Client: The target is a conserved protein from Coprothermobacter, and the binder is an antibody Fv with a heavy chain (HC) and a light chain (LC). The sequence shown may be only one domain of the target. Residues are numbered sequentially along each chain.
Target: MDSTKDRVLKNLRRIDGQIRGIESMISEGRSCSEILYQIVAAREALKRVGVEIAKQHICQRTSEGEDMEQEIEKIIKIIASLS
Starting design: VH: QVQLVQSGAEVKKPGSSVKVSCKASGGKSNVPSVGWVRQAPGQGLEWVGSVATFFGRTNYARKFQGRVTITADKSSNIAYMELTSLRFEDTAVYYCARETYYPSRSDPDLWLTVLEVWGQGTTVTVSS VL: QSALTQPPSASGSPGQSVTISCTGTYNDDDDDFYVSWYQQHAGKVPKLMIFENTQRHSGVPDRFSGSKSGNTASLTVSGLQAEDEADYYCSSYLIYDHIIVFGGGTKLTVL

Predicted starting complex, target first:
Amino acid sequence: MDSTKDRVLKNLRRIDGQIRGIESMISEGRSCSEILYQIVAAREALKRVGVEIAKQHICQRTSEGEDMEQEIEKIIKIIASLS
Amino acid sequence: QVQLVQSGAEVKKPGSSVKVSCKASGGKSNVPSVGWVRQAPGQGLEWVGSVATFFGRTNYARKFQGRVTITADKSSNIAYMELTSLRFEDTAVYYCARETYYPSRSDPDLWLTVLEVWGQGTTVTVSS
Amino acid sequence: QSALTQPPSASGSPGQSVTISCTGTYNDDDDDFYVSWYQQHAGKVPKLMIFENTQRHSGVPDRFSGSKSGNTASLTVSGLQAEDEADYYCSSYLIYDHIIVFGGGTKLTVL
């Protein structure tokens, strides 16, 4: 899925920028709470990418006529662990 | 409050190399990223590359890839830009500047950067 | 998406307003076009004026304002003063490549 792959890759590059921002904040000696807030934001951004990948995987296999019941349960468990 | 002070003017022959230094000062002068911008006589600004001073991570403009090396000595707060295989068109003022990273107000997950504090510039003249 | 196009010159009389455009090639369906503006007086180092399209850097007079519409950013200098005569550069951070690009610059003349 080319458009979804492109969106996921762009979002990963944005998260790379967030990590660079966190590195910058640490180097500057910014406060602990400011840094931790941005770590949480980066985690949420990664979670959103993970959800997007999971949605696309399920959609692709369902349109190809596959029974996804066990795979969906596995993906739900993985996503729950990201919380 | 951070000040960036650069090394003095250089006159170089074609084919040689130049290494320009940029020292951050002003007390608590942690400069997390240093960018380099050049300006040829009568020309505009051109970004050369940058280094994250603590981690040593670099990014280079494609035009300079293979000829430029940007480094940082975090113990002394000095960044360096070395340009090799000099040509006449490399004659320029070379500025260092603090690359300041910040999260966008319109999209807080998006990080942007600006060149906030500038050094005084180092004139490099390539002449035979 | 790397080229930023500015007019090479602009002019105005004292007290007037002048707008300098900066047009990027942005062929992505992403809205990640953010422009900064730098002022450079002759023989001086550049100075950050505007960031994130509209935000004035500390100490910049409010007669300098920025805006963006689509892939065109604008710097407006109102109440033009003699000291505003300088070169003005737009710049963009290419987020996905982690590089900075500059426009060609606009020489602002105060008549």
How does the starting design sit?

Consultant: In the model it lies across target helices rich in Arg and Lys, with a few acidic residues among them. HC Trp111 in CDR-H3 makes the broadest contact, packing on target Gly17, Gln18, Gly21, Met25 and Gln38. Around it are charge pairs: HC Arg98 with target Glu28, HC Asp107 with Arg14, HC Asp109 with Arg48, HC Arg57 with Glu23, LC Asp28 with Lys10 and LC Asp32 with Arg14. LC Tyr96 packs on Lys10 and Arg13, and LC His98 hydrogen-bonds to Asp16. These structures, like every outcome we discuss, are computed by a model that scores predicted interfaces; nothing here is measured.

Client: Start with LC Asp28Tyr, in CDR-L1. True or false: the binder is now predicted to bind less well than the best design so far?

Consultant: False; it is predicted to bind about equally well, so the starting design stays. Asp28 pairs with target Lys10, and Tyr28 makes no steady contact. Meanwhile HC Arg57 gains a salt bridge with target Asp16, which may offset the lost charge pair.

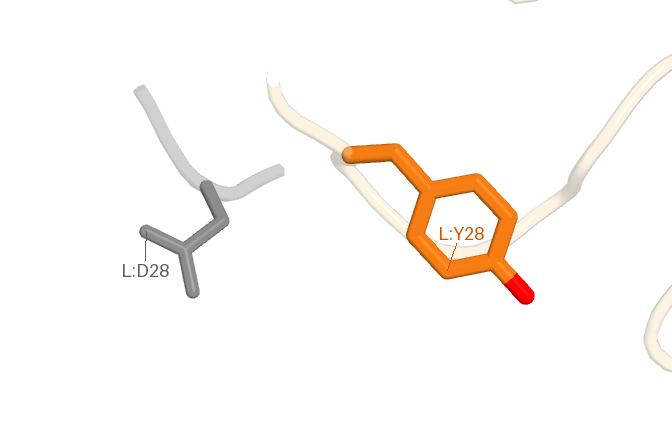
LC Asp28Tyr, with the old side chain in gray and the new one in orange; no target residue, which would be blue, is close enough to be drawn. In every panel, a dashed line is a polar contact in that particular model; the text follows the consensus of the predictions, so the two can differ.

Client: Next is HC Asp109Gly, in CDR-H3. Should this variant be considered a downgrade from the best design so far?

Consultant: No, the prediction is essentially a lateral move, and the starting design is kept. Asp109 forms a salt bridge with target Arg48. Gly109 has no side chain to replace it and only grazes Arg14 and Gln18. That one charge pair seems to add little here.

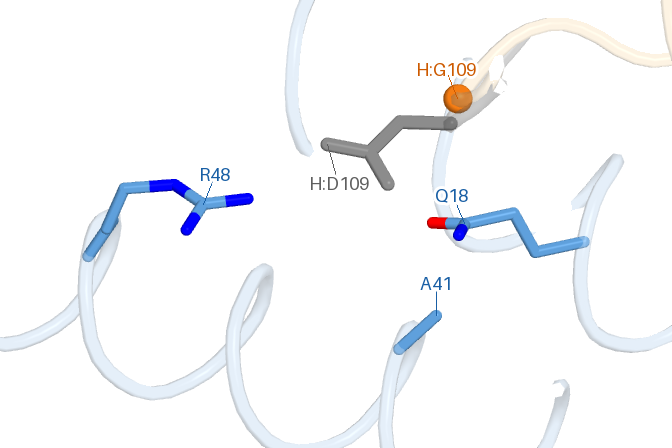
HC Asp109Gly, beside target Gln18, Ala41 and Arg48.

Client: Were the binder to carry LC Tyr96Gly, in CDR-L3, how would it fare against the target relative to the best design so far?

Consultant: Likely on par, by prediction, so the starting design still stands. Tyr96 packs on target Lys10 and Arg13, and its backbone hydrogen-bonds to Arg13. Gly96 keeps only a slight touch on Arg13, and HC Pro32 also loses its packing on Ser24. The contacts don't explain why so much can go at no predicted cost.

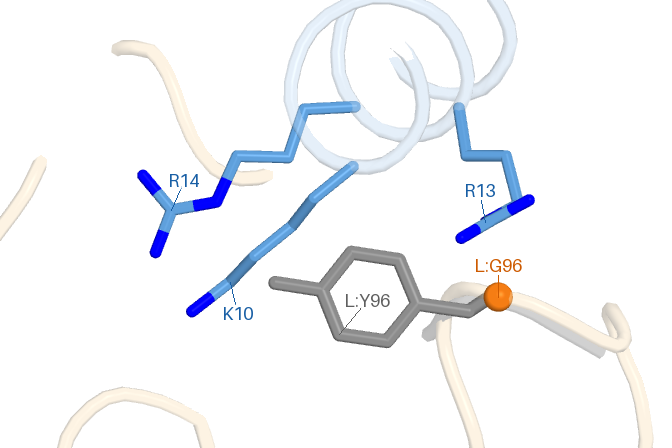
LC Tyr96Gly, beside target Lys10, Arg13 and Arg14.

Client: The next step joins three substitutions: HC Ser33Phe + HC Tyr101Trp + LC Tyr96Met, in CDR-H1, CDR-H3 and CDR-L3. True or false: the binder is now predicted to bind less well?

Consultant: False; it is predicted to bind better, and all three are carried forward. Ser33 has no steady contact, while Phe33 packs on target Arg20 and Glu23. Tyr101 only brushes the target; Trp101 packs on Gly17 and Arg20. Met96 still packs on Lys10 and keeps the backbone hydrogen bond to Arg13, but gives up packing on Arg13. Two salt bridges disappear, HC Arg57 with Glu23 and LC Asp32 with Arg14. The added aromatic surface may outweigh them, though this step cannot say which substitution matters most.

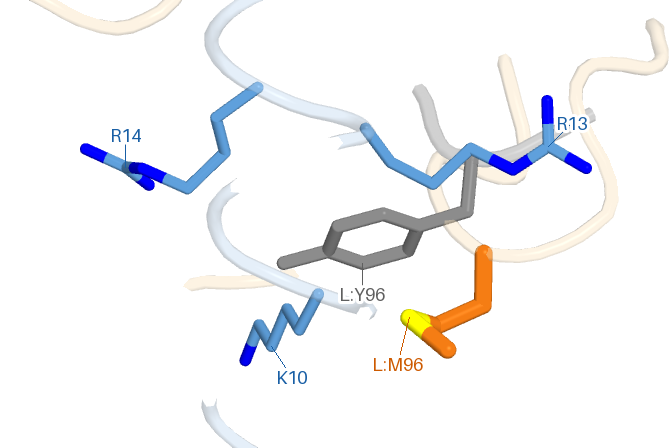
LC Tyr96Met, one of the three substitutions, beside target Lys10, Arg13 and Arg14.

Client: Now LC Gln55Arg, in CDR-L2. Is this variant a downgrade from the best design so far?

Consultant: No, it is predicted to be a sideways step, and the best design so far is unchanged. Neither Gln55 nor Arg55 makes steady contact with the target, which probably explains the small effect.

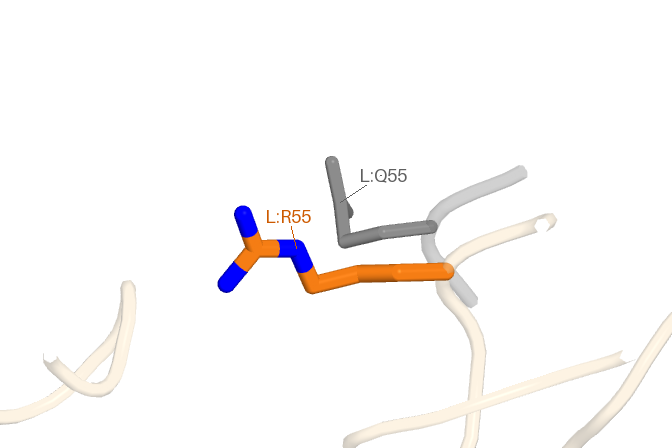
LC Gln55Arg, with no target residue close enough to be drawn.

Client: Were the binder to carry HC Phe33Ile, how would it fare against the target?

Consultant: Likely worse than the best design so far, by prediction, so Phe33 stays. Phe33 packs on target Arg20 and Glu23, whereas Ile33 has no steady contact. HC Asn30 gains hydrogen bonds to Ser27, evidently without making up the difference. Ile is nonpolar too, so the larger aromatic ring may be what counts.

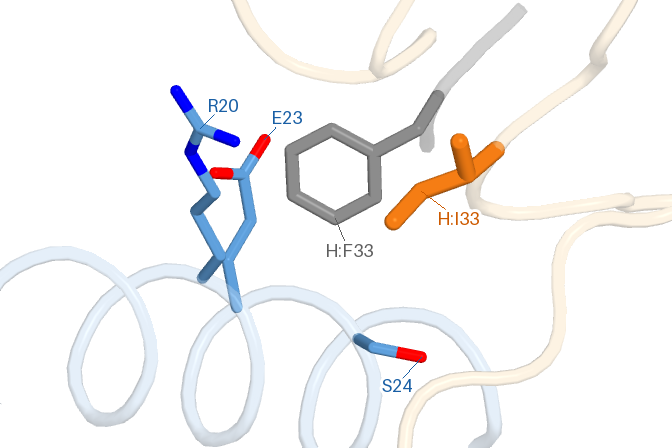
HC Phe33Ile, beside target Arg20, Glu23 and Ser24.

Client: HC Trp111Asp, in CDR-H3, is next. True or false: the binder is now predicted to bind less well?

Consultant: True; it is predicted to bind less well, and Trp111 is retained. Trp111 packs on target Gly17, Gln18, Gly21, Met25 and Gln38; Asp111 reaches only Gly17 and Gln18. HC Pro103 moves onto Met25 and Gln38, a partial substitute at best. A small charged side chain probably cannot cover what a large aromatic one does.

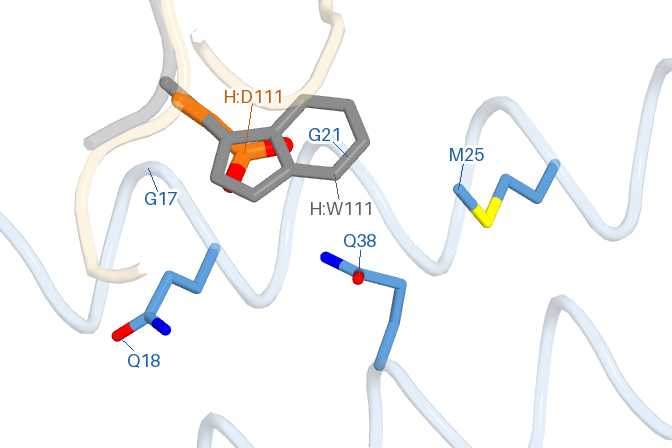
HC Trp111Asp, beside target Gly17, Gln18, Gly21, Met25 and Gln38.

Client: Consider its neighbor, HC Leu110Gln. Is this variant a downgrade from the best design so far?

Consultant: Yes, a predicted downgrade, so Leu110 stays. Leu110 packs on target Arg14. Gln110 still does, and adds a hydrogen bond to it. The extra bond doesn't rescue the design, perhaps because this position favors a nonpolar side chain.

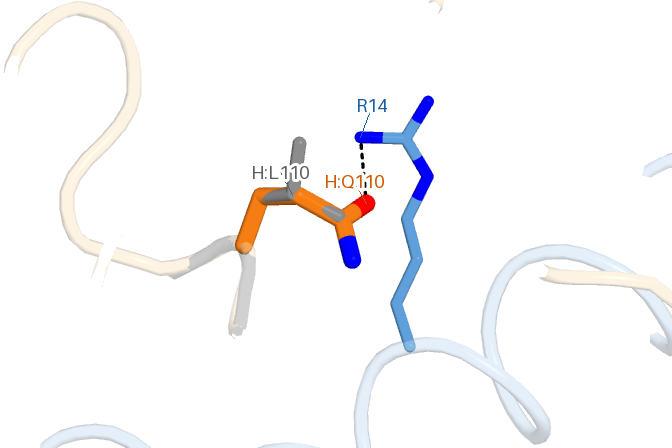
HC Leu110Gln, beside target Arg14.

Client: Were the binder to carry HC Leu110Val instead, how would it fare?

Consultant: Likely much worse than the best design so far, by prediction, and Leu110 remains. Val110 is nonpolar and still packs on target Arg14, and HC Phe33 even gains packing on Ser24. The contact changes don't account for so large a drop. Val is smaller than Leu, so lost bulk is one possibility.

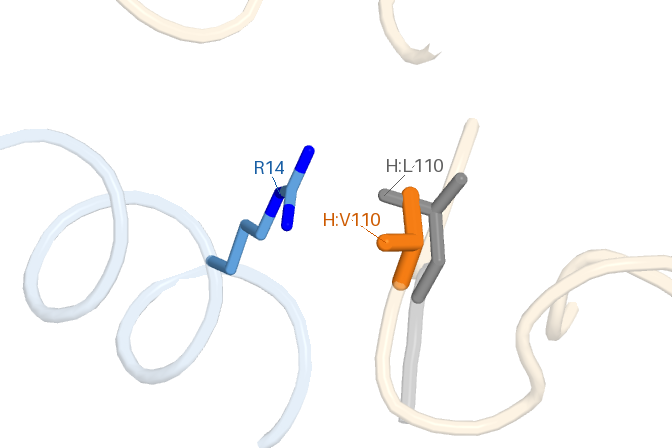
HC Leu110Val, beside target Arg14.

Client: Another three together: HC Pro32His + HC Phe33Gln + LC Met96Asp. True or false: the binder is now predicted to bind less well?

Consultant: True; it is predicted to bind far less well, and none of the three is kept. In the best design so far, Pro32 packs on target Ser24 and Ser27, Phe33 on Arg20 and Glu23, and Met96 on Lys10. For the variant, the model gives no placement reliable enough to read new contacts from. Two nonpolar contacts in CDR-H1 and one in CDR-L3 are replaced by more polar groups, but the blame cannot be divided among them.

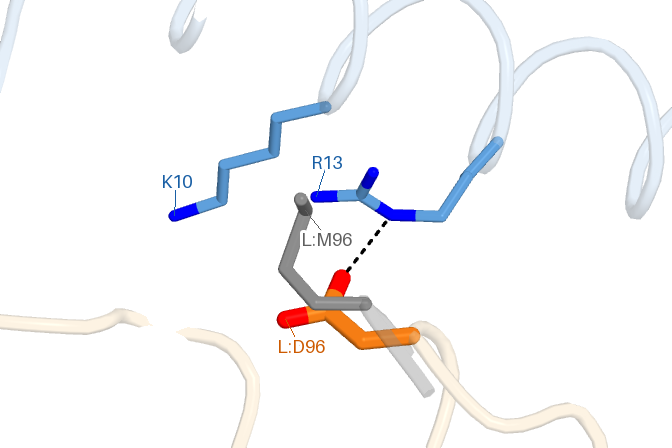
LC Met96Asp, one of the three substitutions, beside target Lys10 and Arg13.

Client: Take HC Phe33Gln by itself, then. Is it a downgrade from the best design so far?

Consultant: Yes, it is predicted to be worse, though not by as much as the triple, and Phe33 stays. Gln33 loses the packing on target Arg20 and Glu23 and finds no steady contact. Like Ile33, it lacks the aromatic ring, which fits the idea that the ring matters here.

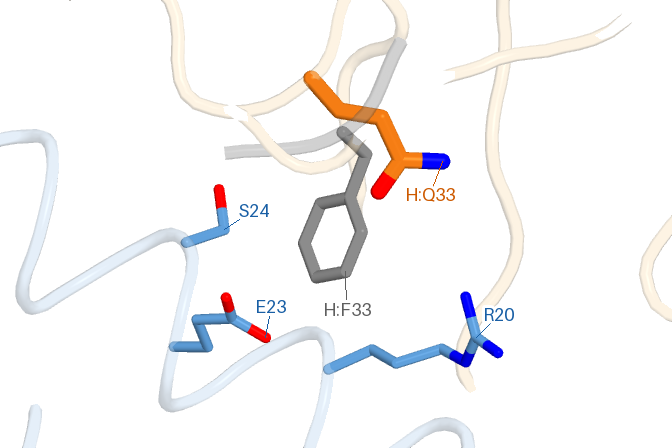
HC Phe33Gln, beside target Arg20, Glu23 and Ser24.

Client: Were the binder to carry LC His98Gln, in CDR-L3, how would it fare?

Consultant: Likely better than the best design so far, by prediction, so Gln98 is carried forward. His98 hydrogen-bonds to target Asp16 and Arg20 and packs on Arg20. Gln98 keeps the bond to Asp16 but shifts to Arg13, bonding to it and packing on it. A neutral, polar side chain can hydrogen-bond with both acidic and basic partners, which may suit this spot.

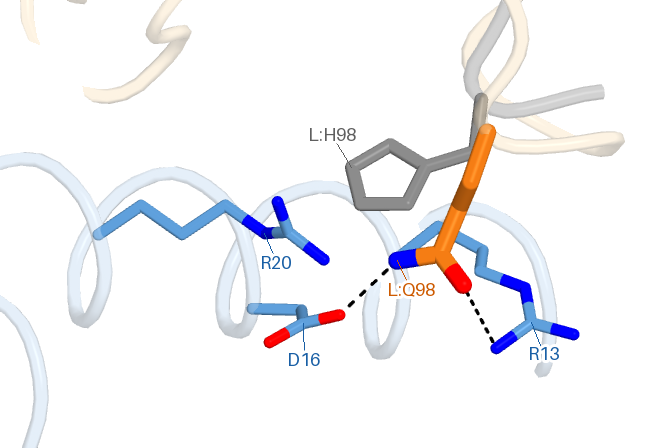
LC His98Gln, beside target Arg13, Asp16 and Arg20.

Client: Next come HC Asn59Asp + HC Trp111Tyr + LC Gln98Leu, with position 59 in CDR-H2. True or false: the binder is now predicted to bind less well?

Consultant: True; it is predicted to bind far less well, and all three are dropped. Asp59 turns a hydrogen bond with target Arg20 into a salt bridge. Tyr111 gains a hydrogen bond to Gln38 but loses packing on Met25. Leu98 still packs on Arg13 but loses the hydrogen bonds to Arg13 and Asp16. The smaller aromatic and the lost polarity are both plausible causes, and this step cannot separate them.

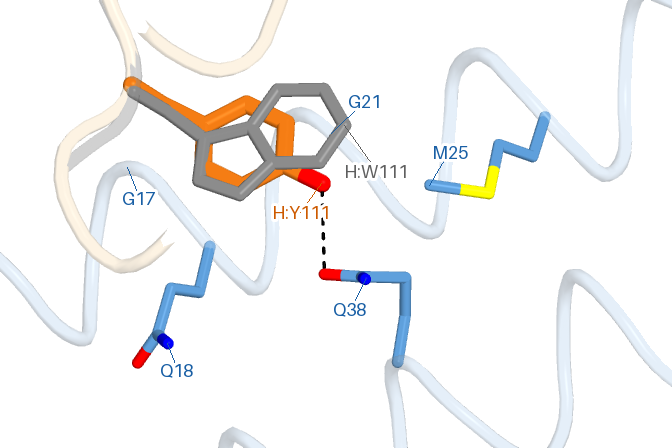
HC Trp111Tyr, one of the three substitutions, beside target Gly17, Gln18, Gly21, Met25 and Gln38.

Client: And HC Trp101Ser + HC Asp109Tyr + LC Asp29Tyr: is this variant a downgrade?

Consultant: Yes, a predicted downgrade, and the best design so far is kept. Trp101 packs on target Gly17 and Arg20; Ser101 only hydrogen-bonds to Arg20. Tyr109 swaps the salt bridge with Arg48 for packing on Gln18, Ala41 and Arg48. At LC position 29, both residues make only slight contact. Losing the large Trp101 may hurt, but the substitutions are not tested apart.

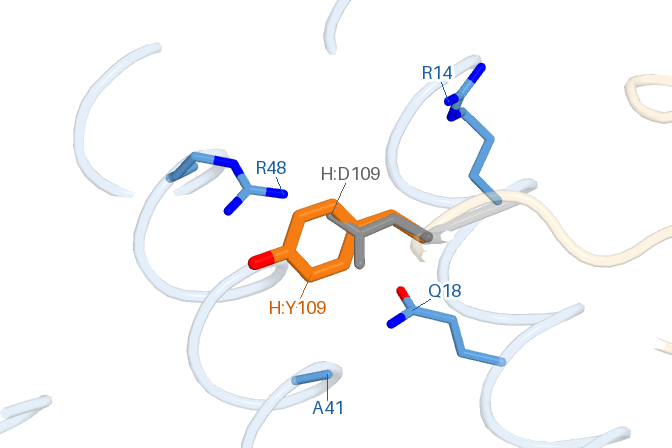
HC Asp109Tyr, one of the three substitutions, beside target Arg14, Gln18, Ala41 and Arg48.

Client: Were the binder to carry HC Trp101Tyr + HC Asp109Thr + LC Asp29Asn, how would it fare?

Consultant: Likely far worse than the best design so far, by prediction, so none is adopted. Tyr101 packs on and hydrogen-bonds to target Arg20 but loses Gly17. Thr109 loses the salt bridge with Arg48, and Asn29 touches Lys10 as faintly as Asp29 does. HC Phe33 also loses Glu23, and LC Met96 loses Leu9. The looser packing may contribute, but no single substitution can be blamed.

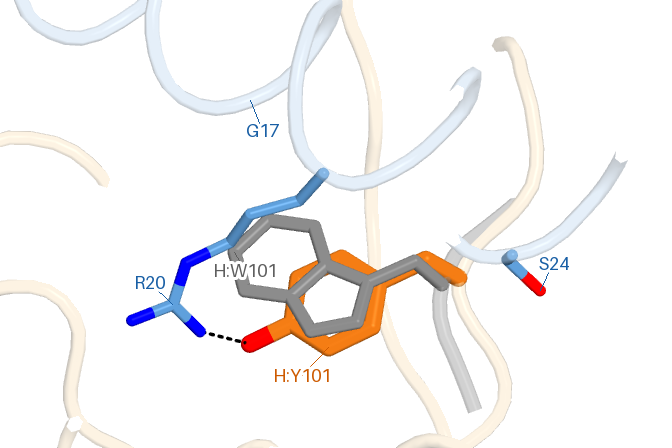
HC Trp101Tyr, one of the three substitutions, beside target Gly17, Arg20 and Ser24.

Client: LC Asn27Phe, in CDR-L1. True or false: the binder is now predicted to bind less well?

Consultant: False; it is predicted to bind just as well, and the best design so far stays. Neither Asn27 nor Phe27 makes steady contact, so an aromatic ring here probably has nothing to pack against.

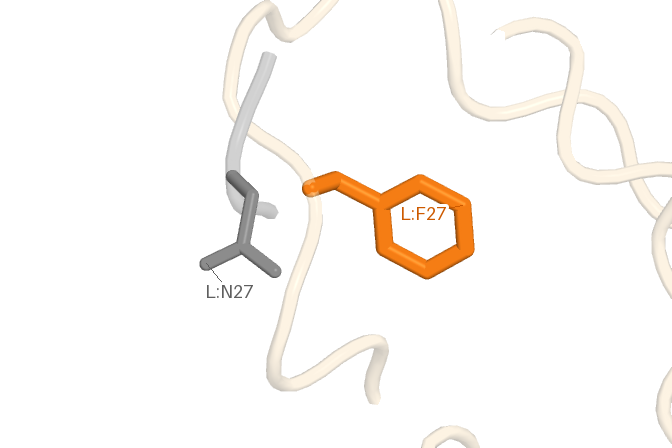
LC Asn27Phe, with no target residue close enough to be drawn.

Client: HC Pro103Gln, in CDR-H3: is this variant a downgrade?

Consultant: No, a predicted upgrade, and Gln103 is carried forward. Pro103 has no steady contact, and Gln103 only skims target Gln38. Two polar side chains may be compatible there, but so light a touch hardly explains the gain.

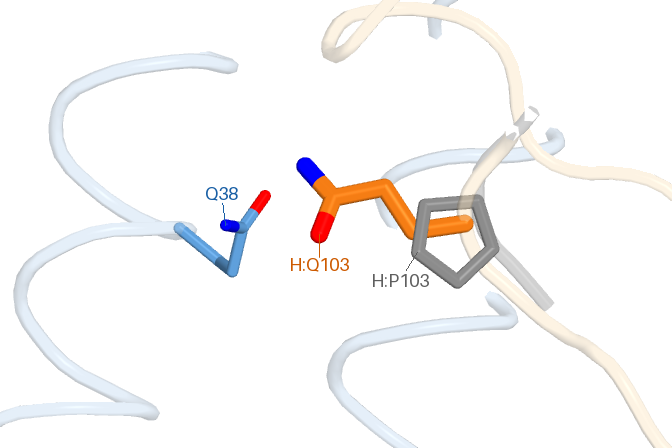
HC Pro103Gln, beside target Gln38.

Client: Which design stands at the end?

Consultant: The one just reached, carrying HC Ser33Phe + HC Tyr101Trp + HC Pro103Gln + LC Tyr96Met + LC His98Gln. It is predicted to bind far better than the starting design, with moderate confidence in the modelled interface.
Final design: VH: QVQLVQSGAEVKKPGSSVKVSCKASGGKSNVPFVGWVRQAPGQGLEWVGSVATFFGRTNYARKFQGRVTITADKSSNIAYMELTSLRFEDTAVYYCARETWYQSRSDPDLWLTVLEVWGQGTTVTVSS VL: QSALTQPPSASGSPGQSVTISCTGTYNDDDDDFYVSWYQQHAGKVPKLMIFENTQRHSGVPDRFSGSKSGNTASLTVSGLQAEDEADYYCSSYLIMDQIIVFGGGTKLTVL

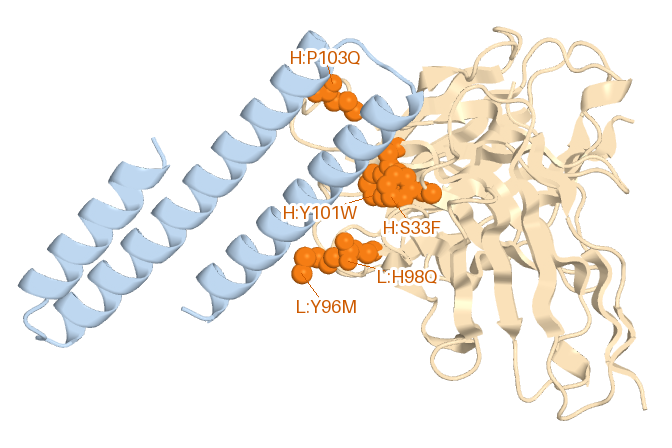
The whole final complex, with the target in pale blue, the binder in pale orange and the side chains that differ from the start as orange spheres.

Client: What does this target want from a binder?

Consultant: The predictions favor large aromatics at the center of the heavy chain's contact. HC Trp111 covers the most target surface, and Asp is worse there; Tyr appears only in a failing combination. HC Phe33 packs on target Arg20 and Glu23, and neither Ile nor Gln replaces it. Trp looks favorable at HC 101, though it is only ever tested alongside other substitutions. HC 110 favors Leu: both polar Gln and smaller Val do worse, even while touching Arg14.

On the light chain, Gln at 98 is favored over His, with hydrogen bonds to target Arg13 and Asp16; Leu there is doubtful, having been tried only in a group. Position 96 is less clear, since Gly matches Tyr in the starting design and Met arrives with other changes.

Acidic binder residues suit the target's Arg and Lys, but single charge pairs look expendable: losing LC Asp28 or HC Asp109 alone costs nothing in the starting design. LC positions 27 and 55 make no steady contact, and the substitutions tried there change little. What the predictions advise against is trimming the central aromatics or HC Leu110 for the sake of an extra hydrogen bond or charge.